Student: The target is a type II toxin-antitoxin system RelE/ParE family toxin from Flexithrix dorotheae.

Target sequence: MELYQVIFSHKAFEDVQEAVEWYEEQKQGLGIEFTLKLEEAKVLLESNPELYRKVEAEIRKMSLKKFPYALFYEIDEPAREVGIIAVLHHKRGPEVFKKRLKLE

Starting nanobody, numbered sequentially: QVQLVETGGGLVQAGGSLRLSCATSGFIFELFNMGWYRQAPGKERELVASISRSGRTNYADSVKGRFTISRDNAKNTISLEMNSLKPDDTAVYYCNIVLRNSGGLDNWGQGTQVTVSS

Folding the sequences together gives this model.
């Protein structure tokens, strides 16, 4: 079975960096756990990105295990790519996500 | 689990060269800035070179012009080319993610010993 290629947008990269830095400031080693759960999520999206429901138009949301963060993504079926648009804390995710999509 | 494996250290005469390598696993390598740290006996670990995910580099003044950091996102590795080595470069060298405060994640490899004889 051919896997999807998961691609993080520039803003999604910034989201990940900010989250890892924040968790590491809270407790040494917590940023490590965040990166492990993010890698697990990436693996799941590589094989079964359609398992998670759409939350706005074609954008889907996958909650991260153990952390109150979610990945927001879209699937490009012709290219077999999963584009990660955002990696956001659930309290701020809807507003930031909509702004990035200019759907306000 | 996050793994960081440093190799390439050794004993070299002053003025010599070494190339260090760091193999990583357990995280999405291309998302992070990476760096080389070193720790000499009795001193604190210090960041000596860093490379951003986009390839921008930064160096401590003590190694600027002599050391070159590079990364290979396809192999999840970083390297440190060390030229014109001095006895003061003697240390255990470690790789890690570089956070905003120049600290690494609290998960360090064994490091690789570099010893520069005069």
């Amino acid at each position: 079975m051919e896997l999807y290629q998961v691609i993080f947008s520039h803003k999604a990269f910034e989201d990940v960096q900010e989250a890892v830095e924040w968790y590491e400031e809270q407790k040494q080693g917590l940023g490590i756990e965040f990166t492990l759960k993010l890698e697990e999520a990436k693996v799941l999206l590589e094989s079964n990105p359609e398992l998670y429901r759409k939350v706005e138009a074609e954008i889907r949301k996958m909650s991260l295990k153990k952390f109150p963060y979610a990945l927001f993504y879209e699937i490009d079926e012709p290219a077999r790519e999963v584009g990660i648009i955002a990696v956001l804390h659930h309290k701020r995710g809807p507003e930031v996500f909509k702004k990035r999509l200019k759907l306000e | 689990q996050v793994q960081l494996v440093e190799t390439g250290g050794g004993l070299v005469q002053a003025g010599g060269s070494l190339r260090l390598s760091c193999a990583t696993s357990g995280f999405i390598f291309e998302l992070f800035n990476m760096g080389w740290y070193r720790q000499a006996p009795g001193k604190e670990r210090e960041l000596v070179a860093s490379i951003s995910r986009s390839g921008r580099t930064n160096y401590a003044d003590s190694v600027k012009g002599r050391f070159t950091i590079s990364r290979d996102n396809a192999k999840n590795t970083i390297s440190l080319e060390m030229n014109s080595l001095k006895p003061d470069d003697t240390a255990v060298y470690y790789c890690n993610i570089v956070l905003r405060n120049s600290g690494g994640l609290d998960n360090w490899g064994q490091g690789t010993q570099v010893t520069v004889s005069s």

Every structure and binding outcome here is predicted by computer, not measured.

In the binder's CDR1, L31 packs against the target's F8, F13 and V16. Does L31V favour or disfavour binding?

Tutor: Neither, by prediction, so the starting design remains the running best. Valine keeps target F13 and V16, loses F8 and adds a backbone hydrogen bond to Q17. Elsewhere, binder F27 loses its hydrogen bond to target E39, and binder R100 its packing and salt bridge with target E21. A smaller hydrophobic residue seems tolerable.

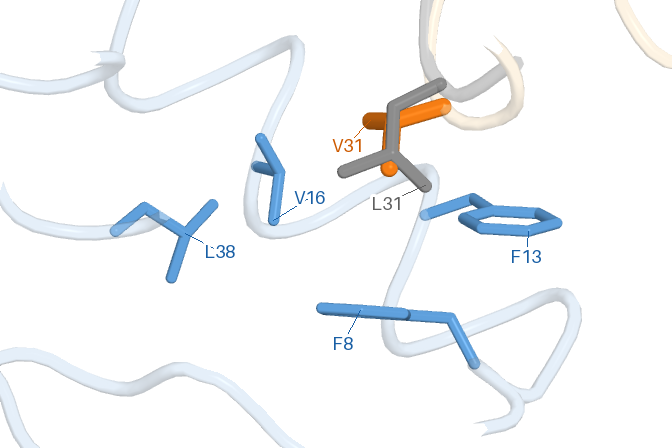
L31V beside target F8, F13, V16 and L38, with the old side chain gray, the new one orange and target residues blue. These views use one predicted model apiece and draw its polar contacts as dashes; only those that persist from model to model count as bonds in the text.

Student: Binder I28, also in CDR1, rests against target F8, L38, E39 and K42. Does I28E improve affinity?

Tutor: No, predicted affinity drops sharply, and no reliable bound arrangement emerges. The replacement probably puts a negative charge into a hydrophobic patch, close to the like charge of target E39.

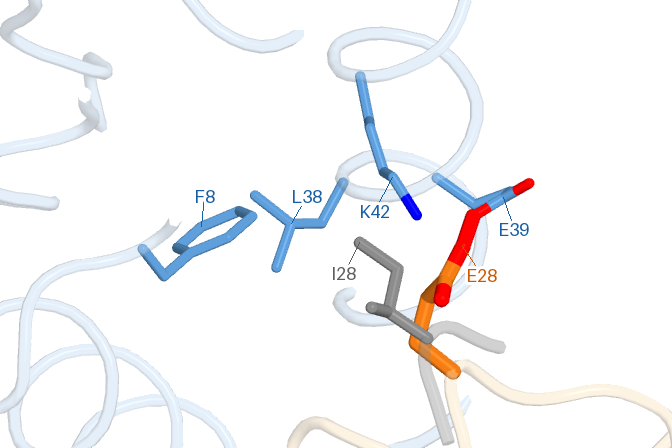
I28E with target F8, L38, E39 and K42.

Student: In CDR3, binder L105 contacts target E24 and I32. Is L105G a gain, a loss or neutral?

Tutor: A large predicted loss, with no dependable placement of the binder. Glycine has no side chain to cover target I32, and it may also loosen the loop.

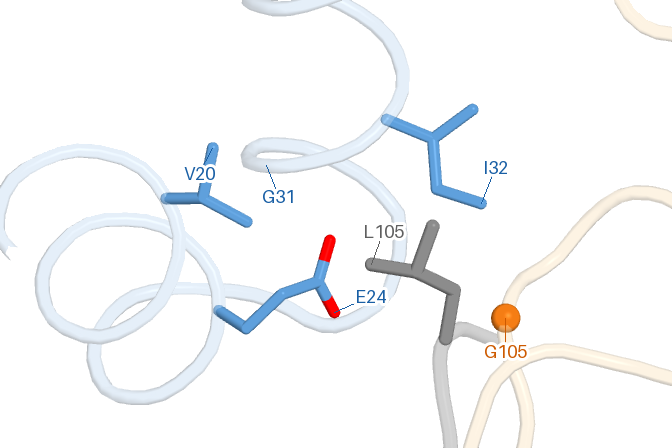
L105G with target V20, E24, G31 and I32.

Student: Does L105V, at that same contact with target E24 and I32, leave affinity intact?

Tutor: Predicted affinity actually increases, and this variant becomes the running best. Valine touches the same residues, so the contacts alone don't explain the gain. Its compact, branched shape may keep the hydrophobic cover while fitting more easily.

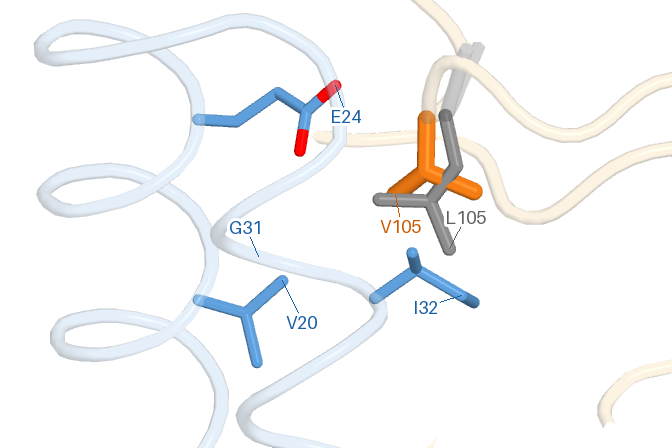
L105V with target V20, E24, G31 and I32.

Student: Binder G26 in CDR1 only grazes target T35, L36 and E39. With G26S, should we expect improvement?

Tutor: No, expect no meaningful change, so glycine stays. Serine makes no lasting target contact. Binder F27 trades its hydrogen bond to target E39 for packing on T35, L38 and E39, while binder I28 leaves target F8 and L38. These shifts may roughly cancel.

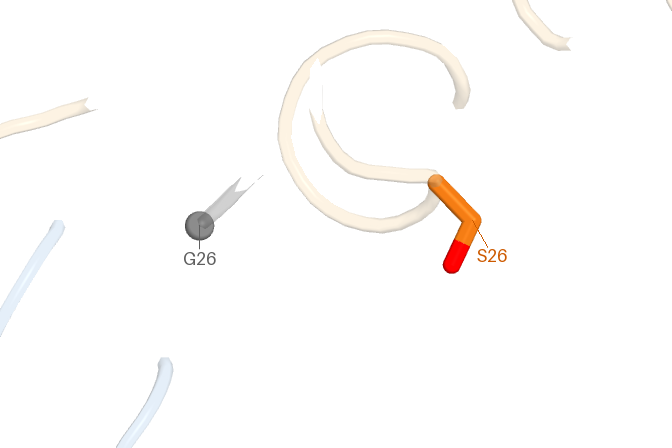
G26S, with the old binder overlaid on the new pose and no target residue near enough to draw.

Student: Return to binder L31, against target F8, F13 and V16. Is L31H favourable or unfavourable?

Tutor: Strongly unfavourable in the prediction, which finds no convincing pose. This hydrophobic patch accepts leucine or valine, but a rigid, polar ring probably suits it poorly.

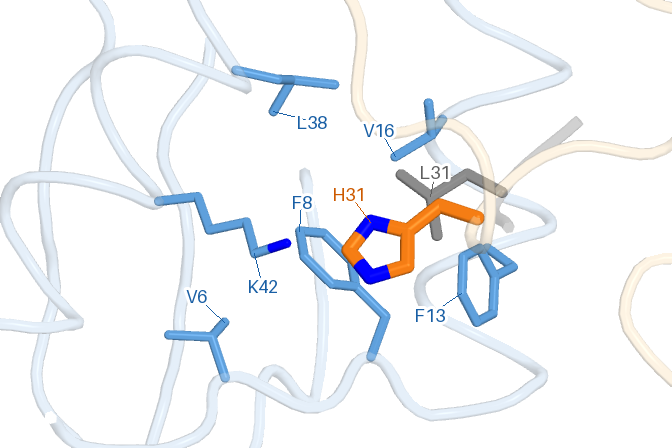
L31H with target V6, F8, F13, V16, L38 and K42.

Student: In CDR3, binder D106 touches target Q28, and its backbone hydrogen-bonds to target E24. Can you tell me whether D106G improves affinity?

Tutor: Yes, predicted affinity improves, and the running best now carries V105 and G106. The backbone bond survives while the Q28 contact disappears. Glycine may let the loop settle more comfortably, and it removes a negative charge near target E24.

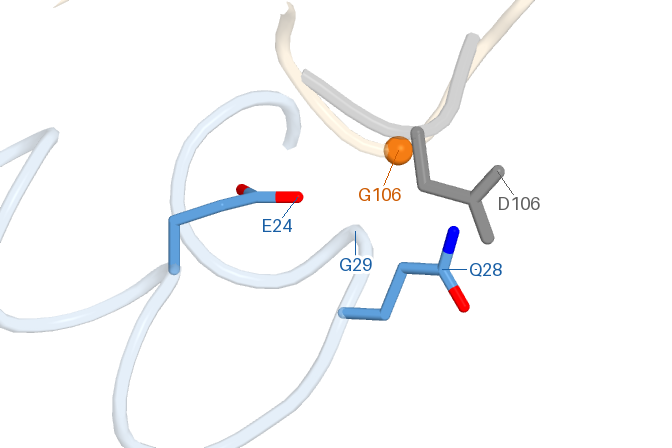
D106G with target E24, Q28 and G29.

Student: Binder G106 now offers just that backbone bond to target E24. How would you label G106H?

Tutor: A predicted loss. Histidine packs against target Q28 and hydrogen-bonds to it, but the bond to E24 goes. The new contacts apparently don't repay what is given up.

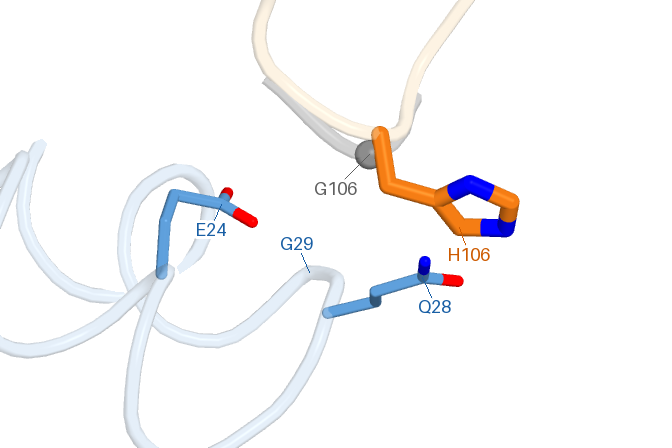
G106H with target E24, Q28 and G29.

Student: Does affinity survive G106T, another replacement of the glycine bonded to target E24?

Tutor: No, computed affinity falls steeply. Threonine meets target Q28 and loses the E24 bond, although binder framework residue V2 picks up target L36. Branching next to the backbone may hinder the shape that glycine allows.

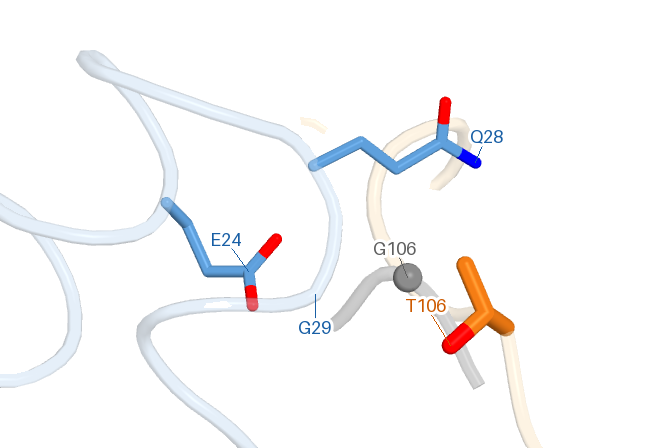
G106T with target E24, Q28 and G29.

Student: Next in CDR3, binder N107 lies against target I32. Should N107H make the binder better?

Tutor: Yes, improvement is expected, and H107 joins the running best. Histidine contacts the same I32. Its flat ring may cover that hydrophobic side chain better than a small amide, though no new partner accounts for the gain.

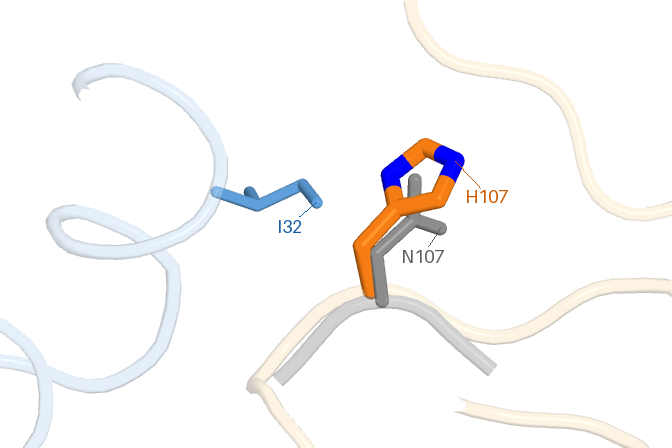
N107H with target I32.

Student: Back at binder G106, with its backbone bond to target E24, does G106S help or hinder binding?

Tutor: It is predicted to hinder it greatly, even though serine hydrogen-bonds to target E24 and touches Q28. Aspartate, histidine, threonine and serine all reach Q28, and all trail glycine. Size can't explain how they compare, since histidine costs less than serine, so glycine's backbone freedom may be what matters.

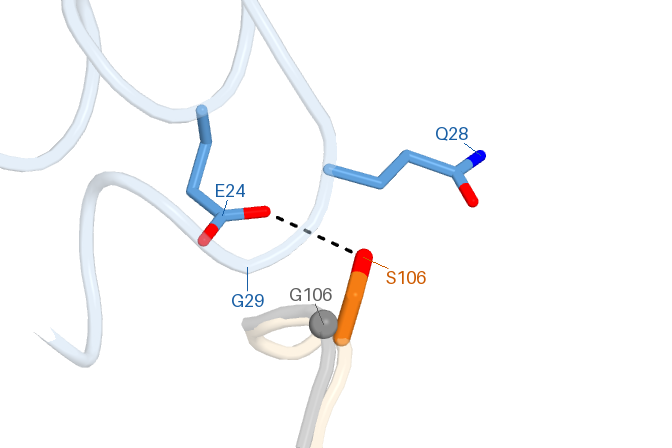
G106S with target E24, Q28 and G29.

Student: Binder S54 in CDR2 has no persistent target contact. Does S54D raise affinity?

Tutor: No, predicted affinity is steady, and serine stays. Aspartate also finds no partner, so its charge probably just faces solvent.

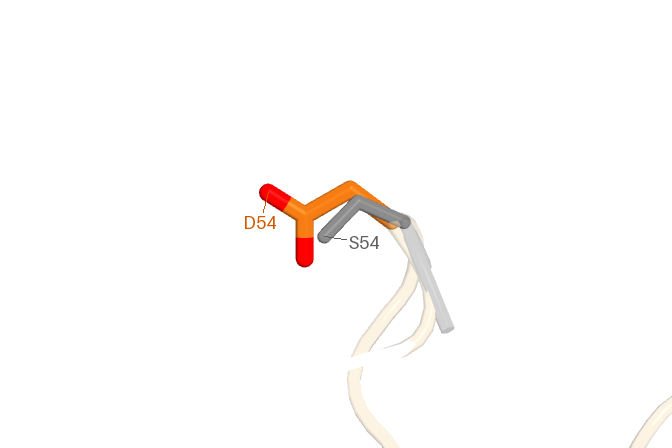
S54D, with no target residue near enough to draw.

Student: Binder S102 in CDR3 likewise makes no regular contact. Gain, loss or neutral for S102G?

Tutor: Neutral, as modelled, so it isn't kept. Glycine stays clear of the target too, suggesting that the serine's hydroxyl contributes little.

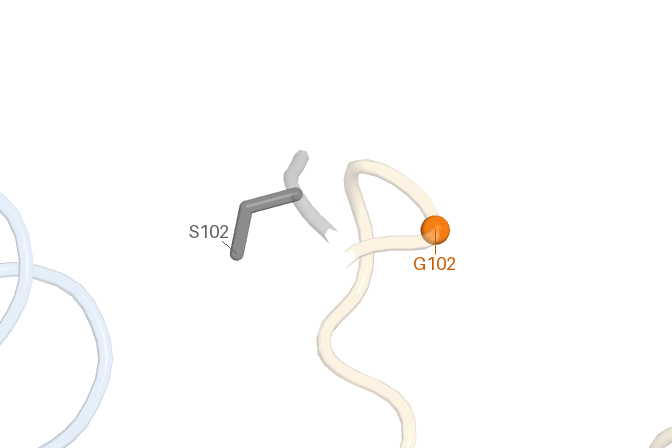
S102G, with the old binder overlaid on the new pose and no target residue within drawing range.

Student: Binder G104 in CDR3 just brushes target E24. Does G104T preserve affinity?

Tutor: Yes, predicted affinity is intact, and the running best is unchanged. Threonine also only skims E24. Binder R100 adds packing on target Q17, and binder N101 on target E21, without evident benefit. This position seems to have room for a side chain.

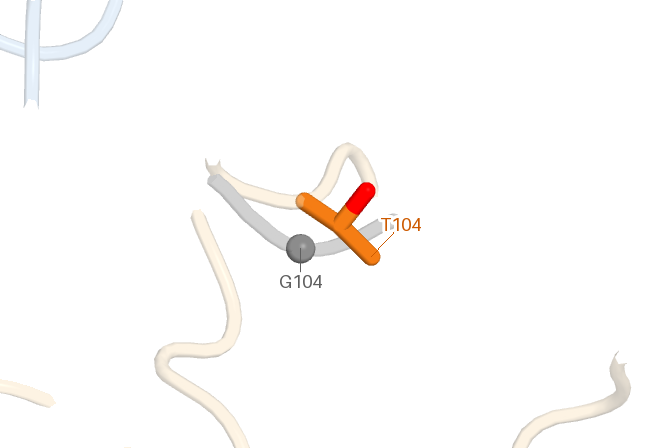
G104T, with no target residue close enough to show.

Student: If we introduce G26H, where the binder's glycine lightly touches target T35, L36 and E39, should we expect an improvement?

Tutor: No, expect a large decline. Histidine forms no stable contact. Binder F27 gains target L38, E39 and K42, while binder I28 loses target F8, L38 and E39. Serine also shifts this loop without penalty, so the bulkier ring may dislodge I28 further than the interface tolerates.

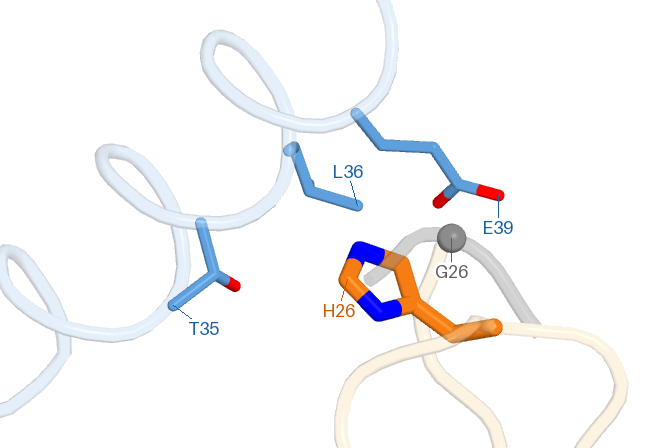
G26H with target T35, L36 and E39.

Student: Binder F27 in CDR1 makes only glancing contact with target I32, T35 and E39. What does F27N do for binding?

Tutor: It strongly disfavours predicted binding. Asparagine grazes target E39 and K42, while binder I28 loses target K42 and binder L31 loses target V16. The phenylalanine probably supports the loop so that its neighbours can pack.

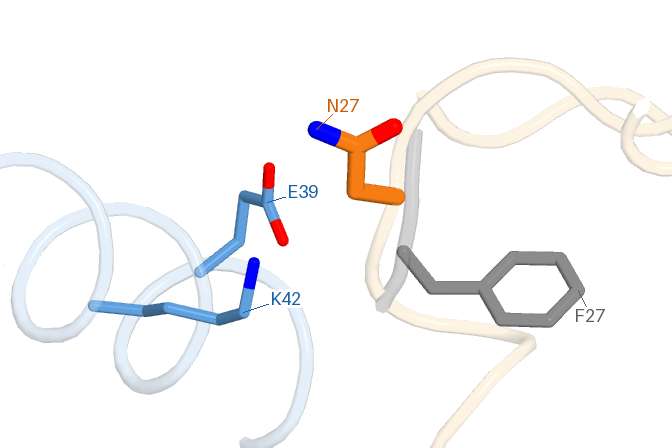
F27N with target E39 and K42, the old binder overlaid on the new pose.

Student: Binder V105 sits against target E24 and I32. Does V105P improve affinity?

Tutor: No, predicted affinity holds level, so valine stays. Proline keeps both contacts, consistent with a site that suits a compact nonpolar side chain.

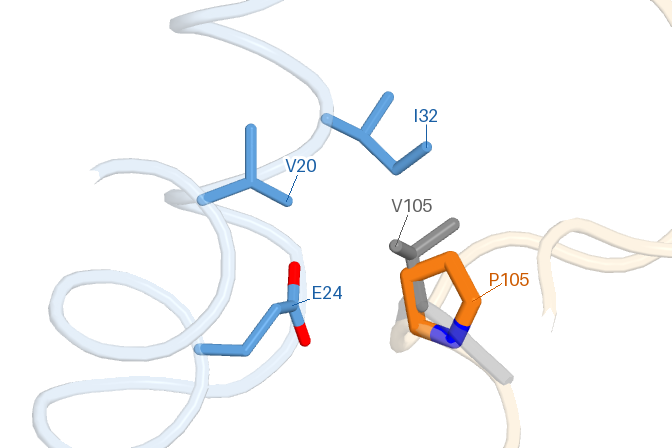
V105P with target V20, E24 and I32.

Student: Binder R100 in CDR3 engages target E21 through packing, a backbone hydrogen bond and a salt bridge. How do you label R100Y?

Tutor: A predicted loss. Tyrosine retains the packing and the backbone bond but cannot form the salt bridge, which suggests that positive charge is useful beside this glutamate.

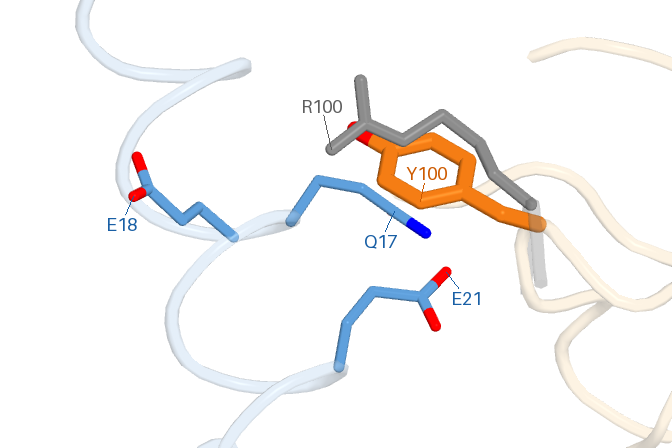
R100Y with target Q17, E18 and E21.

Student: Binder F32 in CDR1 packs against target V16, Q17, V20 and T35. Does F32H leave affinity intact?

Tutor: No, predicted affinity drops heavily. Histidine makes only faint contact with those same residues. A smaller, more polar ring probably covers the target's valines poorly.

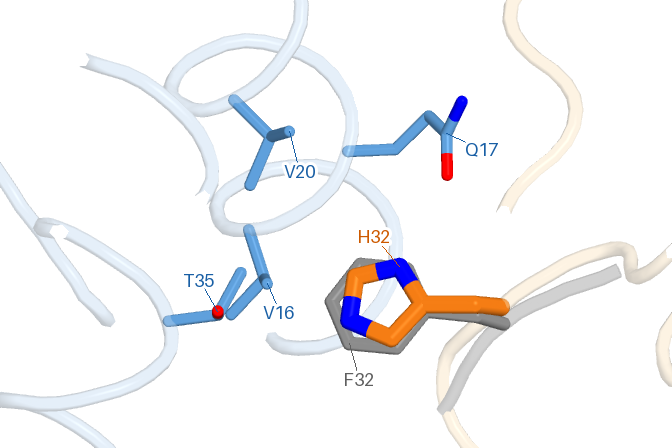
F32H with target V16, Q17, V20 and T35.

Student: Which design is best overall?

Tutor: The one carrying L105V, D106G and N107H. It is predicted to bind far better than the starting nanobody, and its interface is modelled with confidence.

Final sequence: QVQLVETGGGLVQAGGSLRLSCATSGFIFELFNMGWYRQAPGKERELVASISRSGRTNYADSVKGRFTISRDNAKNTISLEMNSLKPDDTAVYYCNIVLRNSGGVGHWGQGTQVTVSS

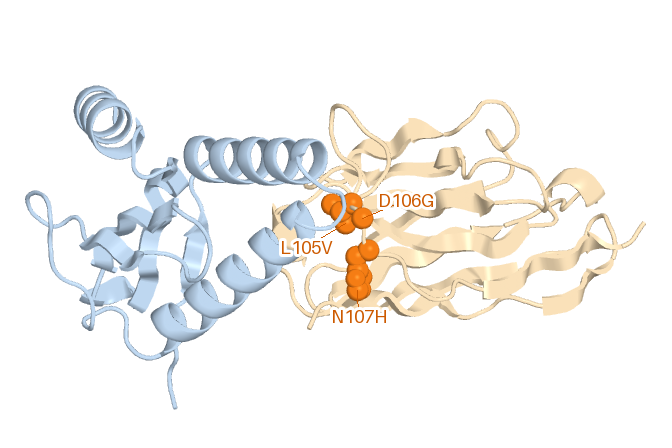
The whole final complex, with the target pale blue, the binder pale orange and side chains that differ from the start as orange spheres.

Student: What does this target want from a binder?

Tutor: The predictions favour hydrophobic CDR1 side chains on its largely helical face. That means isoleucine at binder position 28 against target F8 and L38, leucine or valine at 31 against target F13 and V16, and phenylalanine at 32 against target V16 and V20. They also favour keeping binder F27, apparently as support, and a small residue at 26.

In CDR3, they favour arginine at binder position 100 to pair with target E21, valine or proline at 105 against target E24 and I32, glycine at 106 with its backbone bonded to target E24, and histidine over asparagine at 107 against target I32. Binder positions 54, 102 and 104 tolerate the replacements tried but gain nothing from them.

The predictions argue against charged or polar replacements in the hydrophobic CDR1 positions, bulk at 26, losing the charge at 100, stripping the side chain from 105, and any of the side chains tried at 106.